Designing a nanobody against a TnsA endonuclease N-terminal domain-containing protein

The binder covers a patch of beta strands and neighboring loops on a TnsA endonuclease N-terminal domain-containing protein from Eubacteriales. The strands offer small nonpolar side chains alongside a glutamate and a histidine, while the loops are largely polar or charged.

Target sequence: MEKANLKAREYRFFSQKNQKMICLHSEQALAYARYLEDRLWVAAYEACVPLELTDQIDPWGIRPLYFKTAWVSDFHLVYTDGKQAVRELVRLEDLKKQAIIERLELSRRYWMGVAFSHPVEWKVEVVDYKKSL

Starting nanobody: EVQLQASGGGLVQPGGSLRLSCAASGITSNIVGMSWYRQAPGKQREVVATIWINGDTYYQDSVEGRFTISRDMAKNTVYLQMNSLKPEDTAVYFCNALLFSGGLHEYWGQGTQVTVSS

Predicted structure:
Amino acid sequence: MEKANLKAREYRFFSQKNQKMICLHSEQALAYARYLEDRLWVAAYEACVPLELTDQIDPWGIRPLYFKTAWVSDFHLVYTDGKQAVRELVRLEDLKKQAIIERLELSRRYWMGVAFSHPVEWKVEVVDYKKSL
Amino acid sequence: EVQLQASGGGLVQPGGSLRLSCAASGITSNIVGMSWYRQAPGKQREVVATIWINGDTYYQDSVEGRFTISRDMAKNTVYLQMNSLKPEDTAVYFCNALLFSGGLHEYWGQGTQVTVSS
């Protein structure tokens, strides 16, 4: 997934599962949030989740600047049975870009390596985006 | 910081009822779910019931139909009505809150003892 600029276009909608207005920064994120609203097994979620990077994260194969950059993960979910998941959205065309691969690997190391009360299922969601003509 | 205060435990005969309460205080604006867990001697802690912020509920199979989780949004308080109590319900009961604030955070209250005995 391409990392959205926080100054990009904002999309707002009321989340029934979260019982609040949420702010999203791409059409792909908006579409994915609406998908989550319709999943019976998804209880709640947060979008644009800030990463709190520490020196405990293995830096191998990731450019050093990325550890000094403010990142957000796209979605952090909790299922109705209490299990957790993280989803990073990416377009298929972006999967070949080294910069994107390194961002995704940083996210994976962060979520798999950070101590939480419960295991986190980390996955990339490949989203197809058709541009308007 | 979220603080949870559980109460309402006690000693009851089989078939009896108890009502547990858990009051949340501190910063509560991002609580997305509250749960009751229980732990019997020598057993692992297990989820009993959950109420999500949208009102949806979840129950462990062994308590469904006998226990009811509910909430008072104005008081940030969750309740567990326990009916038709059995000796196997004997445990320490814990309140739990889940909250999204730059990630998922979990908070625990102190336990309250429930004893079901003849």
């Amino acid at each position: 997934m391409e990392k959205a600029n926080l100054k990009a276009r904002e999309y707002r909608f009321f989340s029934q599962k979260n019982q609040k207005m949420i702010c999203l920064h791409s059409e792909q994120a908006l579409a994915y949030a609406r998908y989550l609203e319709d999943r019976l097994w998804v209880a709640a979620y947060e979008a644009c989740v800030p990463l709190e990077l520490t020196d405990q994260i293995d830096p191998w194969g990731i450019r050093p600047l990325y550890f000094k950059t403010a990142w957000v993960s796209d979605f952090h979910l909790v299922y109705t049975d209490g299990k957790q998941a993280v989803r990073e959205l990416v377009r298929l065309e972006d999967l070949k870009k080294q910069a994107i691969i390194e961002r995704l690997e940083l996210s994976r190391r962060y979520w798999m390596g950070v101590a939480f009360s419960h295991p986190v299922e980390w996955k990339v969601e490949v989203v197809d985006y058709k541009k308007s003509l | 910081e979220v603080q949870l205060q559980a109460s309402g435990g006690g000693l009851v005969q089989p078939g009896g009822s108890l009502r547990l309460s858990c009051a949340a205080s501190g910063i509560t604006s991002n609580i997305v779910g509250m749960s009751w867990y229980r732990q019997a001697p020598g057993k692992q802690r297990e989820v009993v019931a959950t109420i999500w912020i949208n009102g949806d509920t979840y129950y462990q199979d062994s308590v469904e139909g006998r226990f009811t989780i509910s909430r008072d949004m104005a008081k940030n308080t969750v309740y567990l009505q326990m009916n038709s109590l059995k000796p196997e319900d004997t445990a320490v009961y814990f309140c739990n809150a889940l909250l999204f604030s730059g990630g998922l955070h979990e908070y625990w209250g102190q336990g309250t003892q429930v004893t079901v005995s003849s």

All structures and binding outcomes here are computer predictions, not measurements. Residues are numbered sequentially along each chain, without an antibody scheme. Every substitution is made in the binder and judged against the working design, the best so far.

1. Problem: Tyr58 in CDR2 grazes target Thr80. Does Tyr58Leu give the target a stronger partner than the starting nanobody? Solution: No, a much weaker one is predicted. No reliable complex emerges, suggesting that leucine cannot replace the aromatic ring or its hydroxyl, despite the light contact.

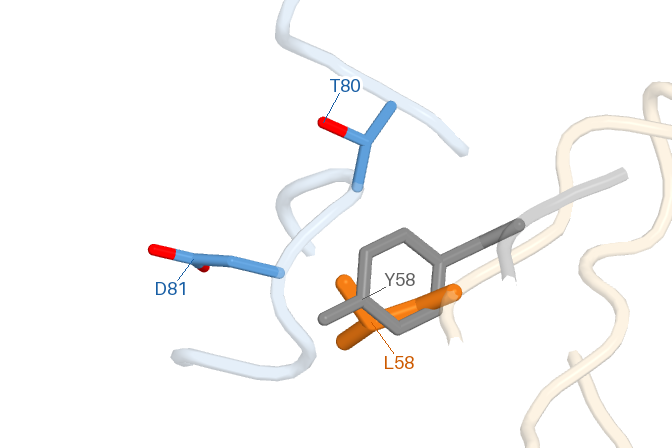
Tyr58Leu is shown with the old side chain in gray, the new one in orange, and target Thr80 and Asp81 in blue. In every panel, a dashed line is a polar contact in that particular model; the text counts only contacts that most of the models share.

2. Problem: The backbone of Gly103 in CDR3 hydrogen-bonds to target Glu46. Would Gly103Pro likely compromise the binder's hold? Solution: Yes, the predicted hold weakens. The binder's placement becomes uncertain, perhaps because proline lacks a backbone NH to donate and restricts the loop's shape.

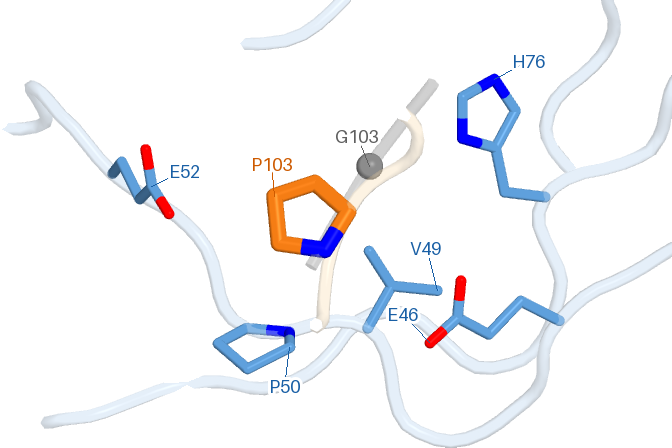
Gly103Pro is shown with target Glu46, Val49, Pro50 and His76.

3. Problem: Leu104 in CDR3 rests against target Gln84. Does Leu104Val compromise recognition of the target? Solution: Yes, predicted recognition suffers. The model finds no convincing arrangement, and the shorter valine may fall short of the surface leucine reaches.

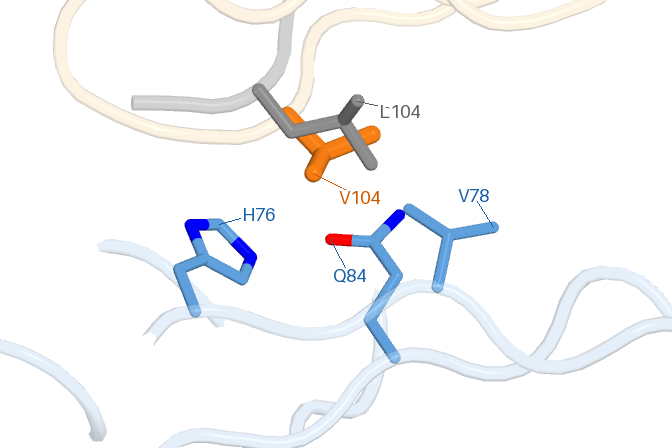
Leu104Val appears with target His76, Val78 and Gln84.

4. Problem: Ile53 in CDR2 lies against target Asn18 and Gln19. Is the Ile53Val variant a stronger binder? Solution: Yes, it is predicted to be stronger. Valine keeps both contacts, and binder Tyr58 now meets target Asp81. Losing one carbon may let the loop settle more comfortably. This becomes the working design.

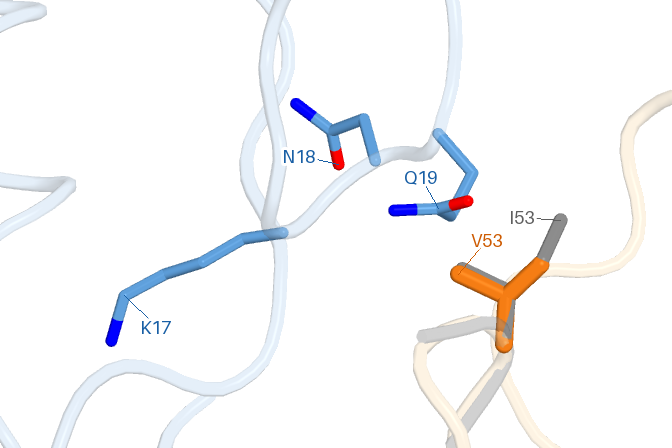
Ile53Val appears with target Lys17, Asn18 and Gln19.

5. Problem: Tyr58 now leans on target Asp81. Is there any binding benefit from Tyr58Asp? Solution: None, it is a large predicted liability. The complex cannot be modelled reliably. Losing the ring probably matters, and repulsion from target Asp81 may add to the cost.

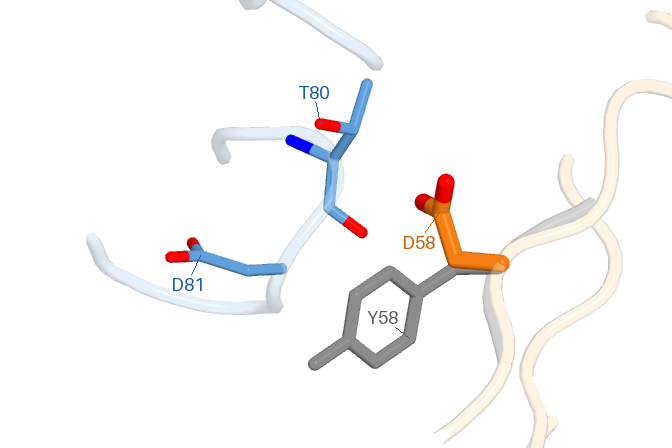
Tyr58Asp is laid onto the earlier design's pose, with target Thr80 and Asp81.

6. Problem: Glu106 in CDR3 makes only marginal contact with target His118. Does Glu106Gln give the target a stronger partner? Solution: No, the computed partnership is far weaker. No dependable binding position remains. Since glutamine is nearly the same size, the negative charge seems to be what counts.

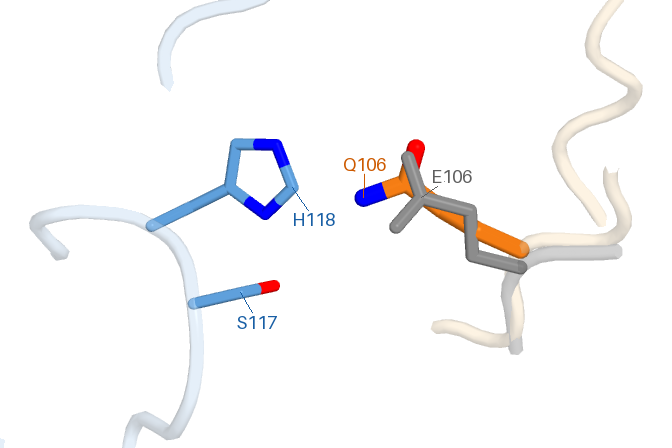
Glu106Gln is shown with target Ser117 and His118.

7. Problem: Val53 contacts target Asn18 and Gln19. Would Val53Leu likely loosen the binder's hold? Solution: Yes, a severe loss is expected. The binder has no well-defined placement. Isoleucine and valine both branch next to the backbone, so leucine's more distant branch may fit poorly here.

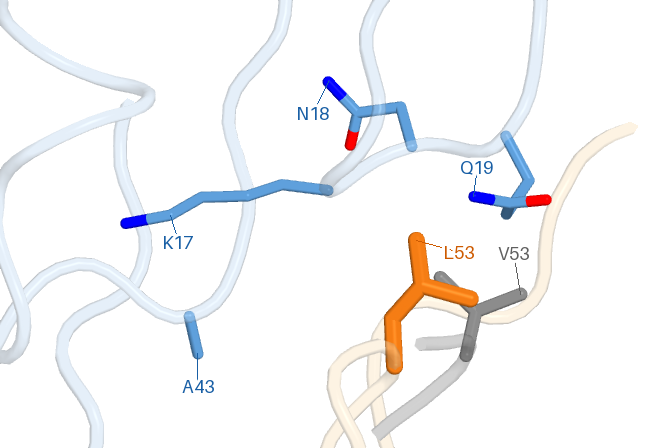
Val53Leu is shown with target Lys17, Asn18, Gln19 and Ala43.

8. Problem: Gly102 in CDR3 makes a backbone hydrogen bond to target Glu46. Does Gly102Thr compromise recognition? Solution: Yes, modelled recognition falls sharply. The interface is left unresolved. Threonine may crowd the target or resist a backbone bend that glycine adopts easily.

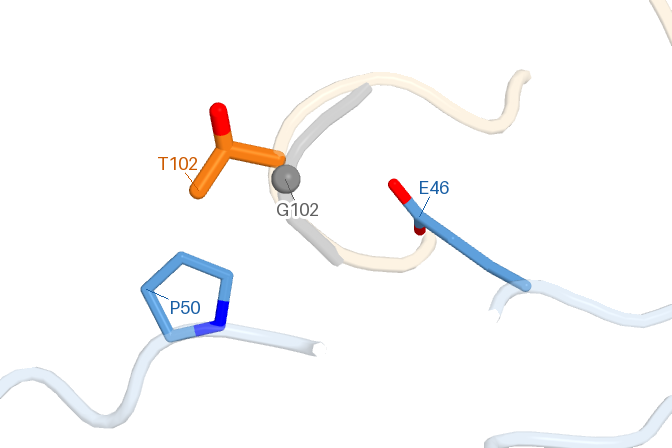
Gly102Thr appears with target Glu46 and Pro50.

9. Problem: Tyr58 still rests on target Asp81. Is the Tyr58Gln variant a stronger binder? Solution: No, it is predicted to be much weaker. Again no trustworthy complex results. With nonpolar, acidic and neutral polar replacements all faring badly, tyrosine's broad ring or long reach seems important.

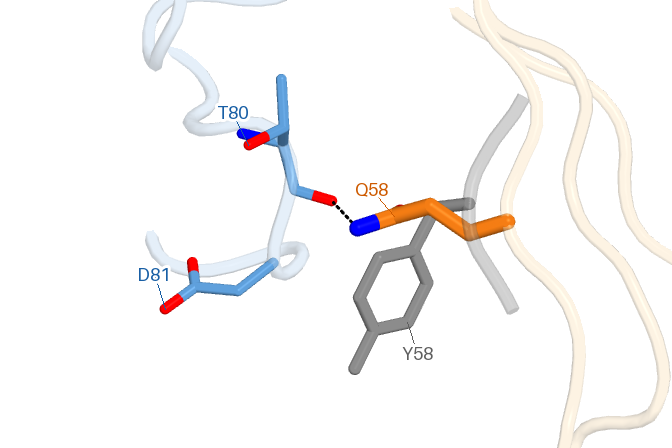
Tyr58Gln appears with target Thr80 and Asp81.

10. Problem: Ser101 in CDR3 only brushes target Glu46. Is there any binding benefit from Ser101Arg? Solution: Yes, a large predicted benefit. Arginine also scarcely meets that glutamate, so the contacts do not explain the gain, although longer-range attraction between opposite charges may contribute. Arg101 joins Val53 in the working design.

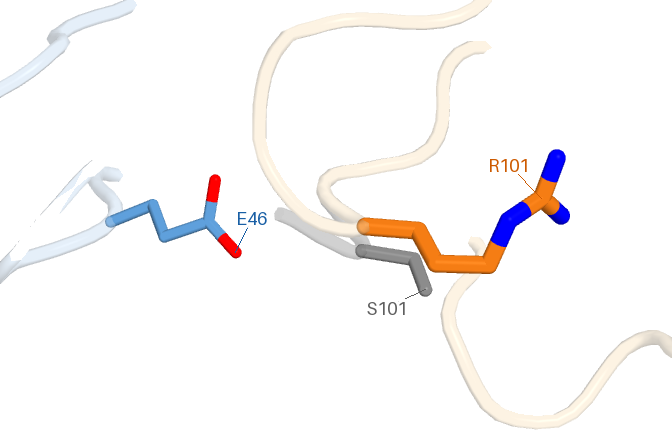
Ser101Arg is shown with target Glu46.

11. Problem: Val32 in CDR1 sits against target Ala44. Does Val32Leu give the target a stronger partner? Solution: No, a far weaker one is expected. The model cannot place the binder with confidence, possibly because the longer side chain has too little room against the strand.

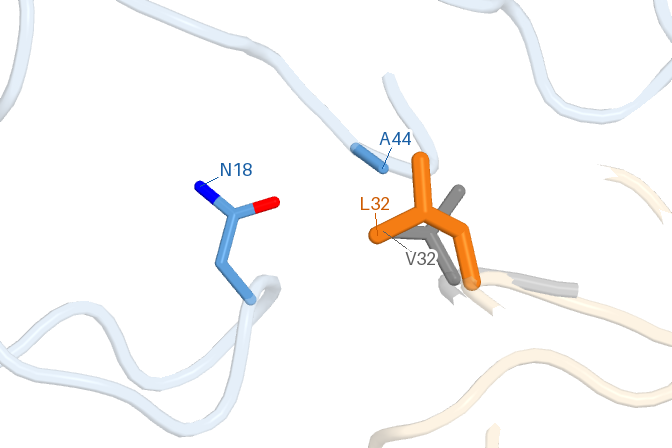
Val32Leu is shown with target Asn18 and Ala44.

12. Problem: Asn30 in CDR1 just reaches target Lys20. Would Asn30Asp likely compromise the binder's hold? Solution: Unlikely, as the hold is predicted to tighten. Direct contact stays minimal, but the new negative charge plausibly attracts the lysine. Asp30 is carried into the working design.

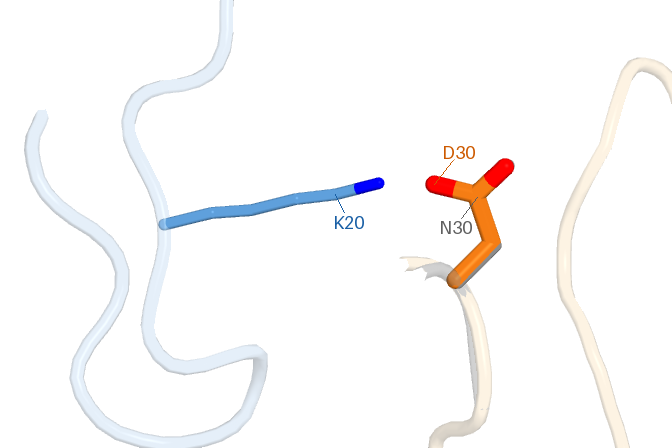
Asn30Asp appears with target Lys20.

13. Problem: Trp52 in CDR2 covers target Ala43, Val78, Thr80 and Gly82 and hydrogen-bonds to the Thr80 backbone. Does Trp52Tyr compromise recognition? Solution: Yes, predicted recognition declines. Tyrosine keeps target Ala43 and Thr80 and hydrogen-bonds to the backbones of target Tyr79 and Thr80, but loses Val78 and Gly82. The extra hydrogen bond apparently cannot repay the lost packing.

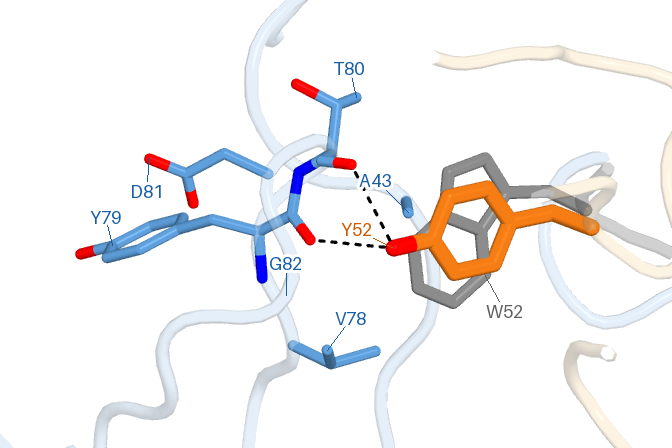
Trp52Tyr appears with target Ala43, Val78, Tyr79, Thr80 and Gly82.

14. Problem: The working design retains Trp52 across target Ala43, Val78, Thr80 and Gly82. Is the Trp52Lys variant a stronger binder? Solution: No, its predicted binding is far weaker. No credible arrangement is found. A thin, charged lysine is probably a poor substitute for a flat ring over this largely nonpolar patch.

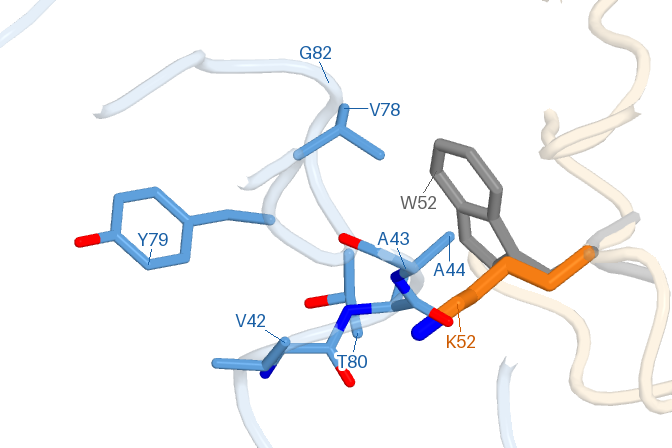
Trp52Lys is laid onto the earlier design's pose, with target Ala43, Val78, Thr80 and Gly82.

15. Problem: Phe100 in CDR3 contacts target Ala44, Tyr45, Glu46, His76 and Val78. Is there any binding benefit from Phe100His? Solution: Yes, a predicted benefit. Histidine's contacts narrow to target Glu46, with which it both packs and forms a hydrogen bond. Binder Leu104 leaves target Gln84, meets target Leu77 and makes a backbone hydrogen bond to target His76. Binder Asn54 gains contact with target Gln19, while binder Val32 loses target Ala44. The new hydrogen bonds and shifted packing may outweigh the lost nonpolar contacts. His100 is kept.

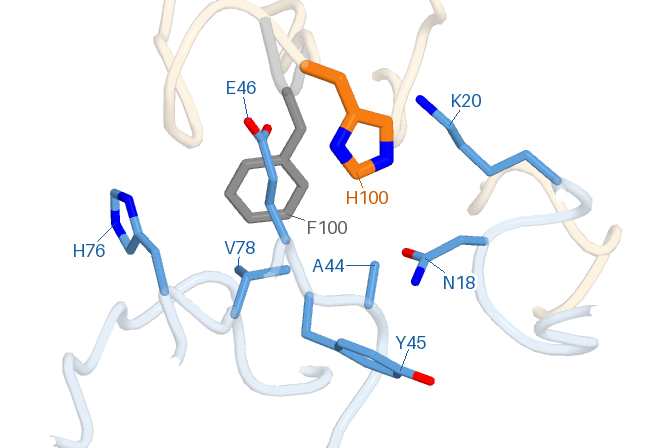
Phe100His is shown with target Ala44, Tyr45, Glu46, His76 and Val78.

The best design overall combines Asn30Asp, Ile53Val, Phe100His and Ser101Arg. It is predicted to bind far better than the starting nanobody, and its interface is modelled with confidence.

Final sequence: EVQLQASGGGLVQPGGSLRLSCAASGITSDIVGMSWYRQAPGKQREVVATIWVNGDTYYQDSVEGRFTISRDMAKNTVYLQMNSLKPEDTAVYFCNALLHRGGLHEYWGQGTQVTVSS

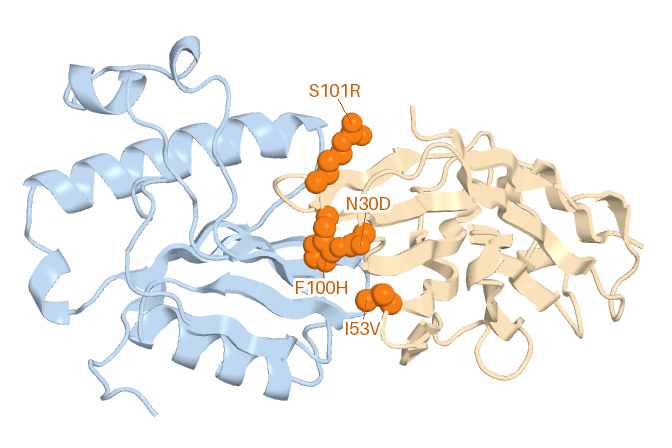
The final complex shows the target in pale blue and the binder in pale orange, with side chains that differ from the start as orange spheres.

Along the target's strands, the predictions favor broad packing combined with well-placed hydrogen bonds. The binder's large aromatic Trp52 covers target Ala43, Val78 and Thr80. Binder Leu104 lies along target His76 to Val78, and binder Leu98 also meets that valine. Target Glu46 takes hydrogen bonds from binder His100 and the Gly103 backbone, with arginine favored at binder position 101 despite little direct contact.

Around the target's loops, the predictions favor close fit and complementary charge. The binder's compact Val53 and neighboring Asn54 cover target Lys17 to Gln19, and its aromatic Tyr58 rests on target Thr80 and Asp81. Acidic side chains suit binder positions 30 and 106: in the final model, Asp30 forms a salt bridge with target Lys20, and Glu106 hydrogen-bonds to target His118.

In the binder, the predictions argue against leucine at 32 or 53, threonine at 102, proline at 103, shortening Leu104, neutralizing Glu106, and giving up the rings of Trp52 or Tyr58.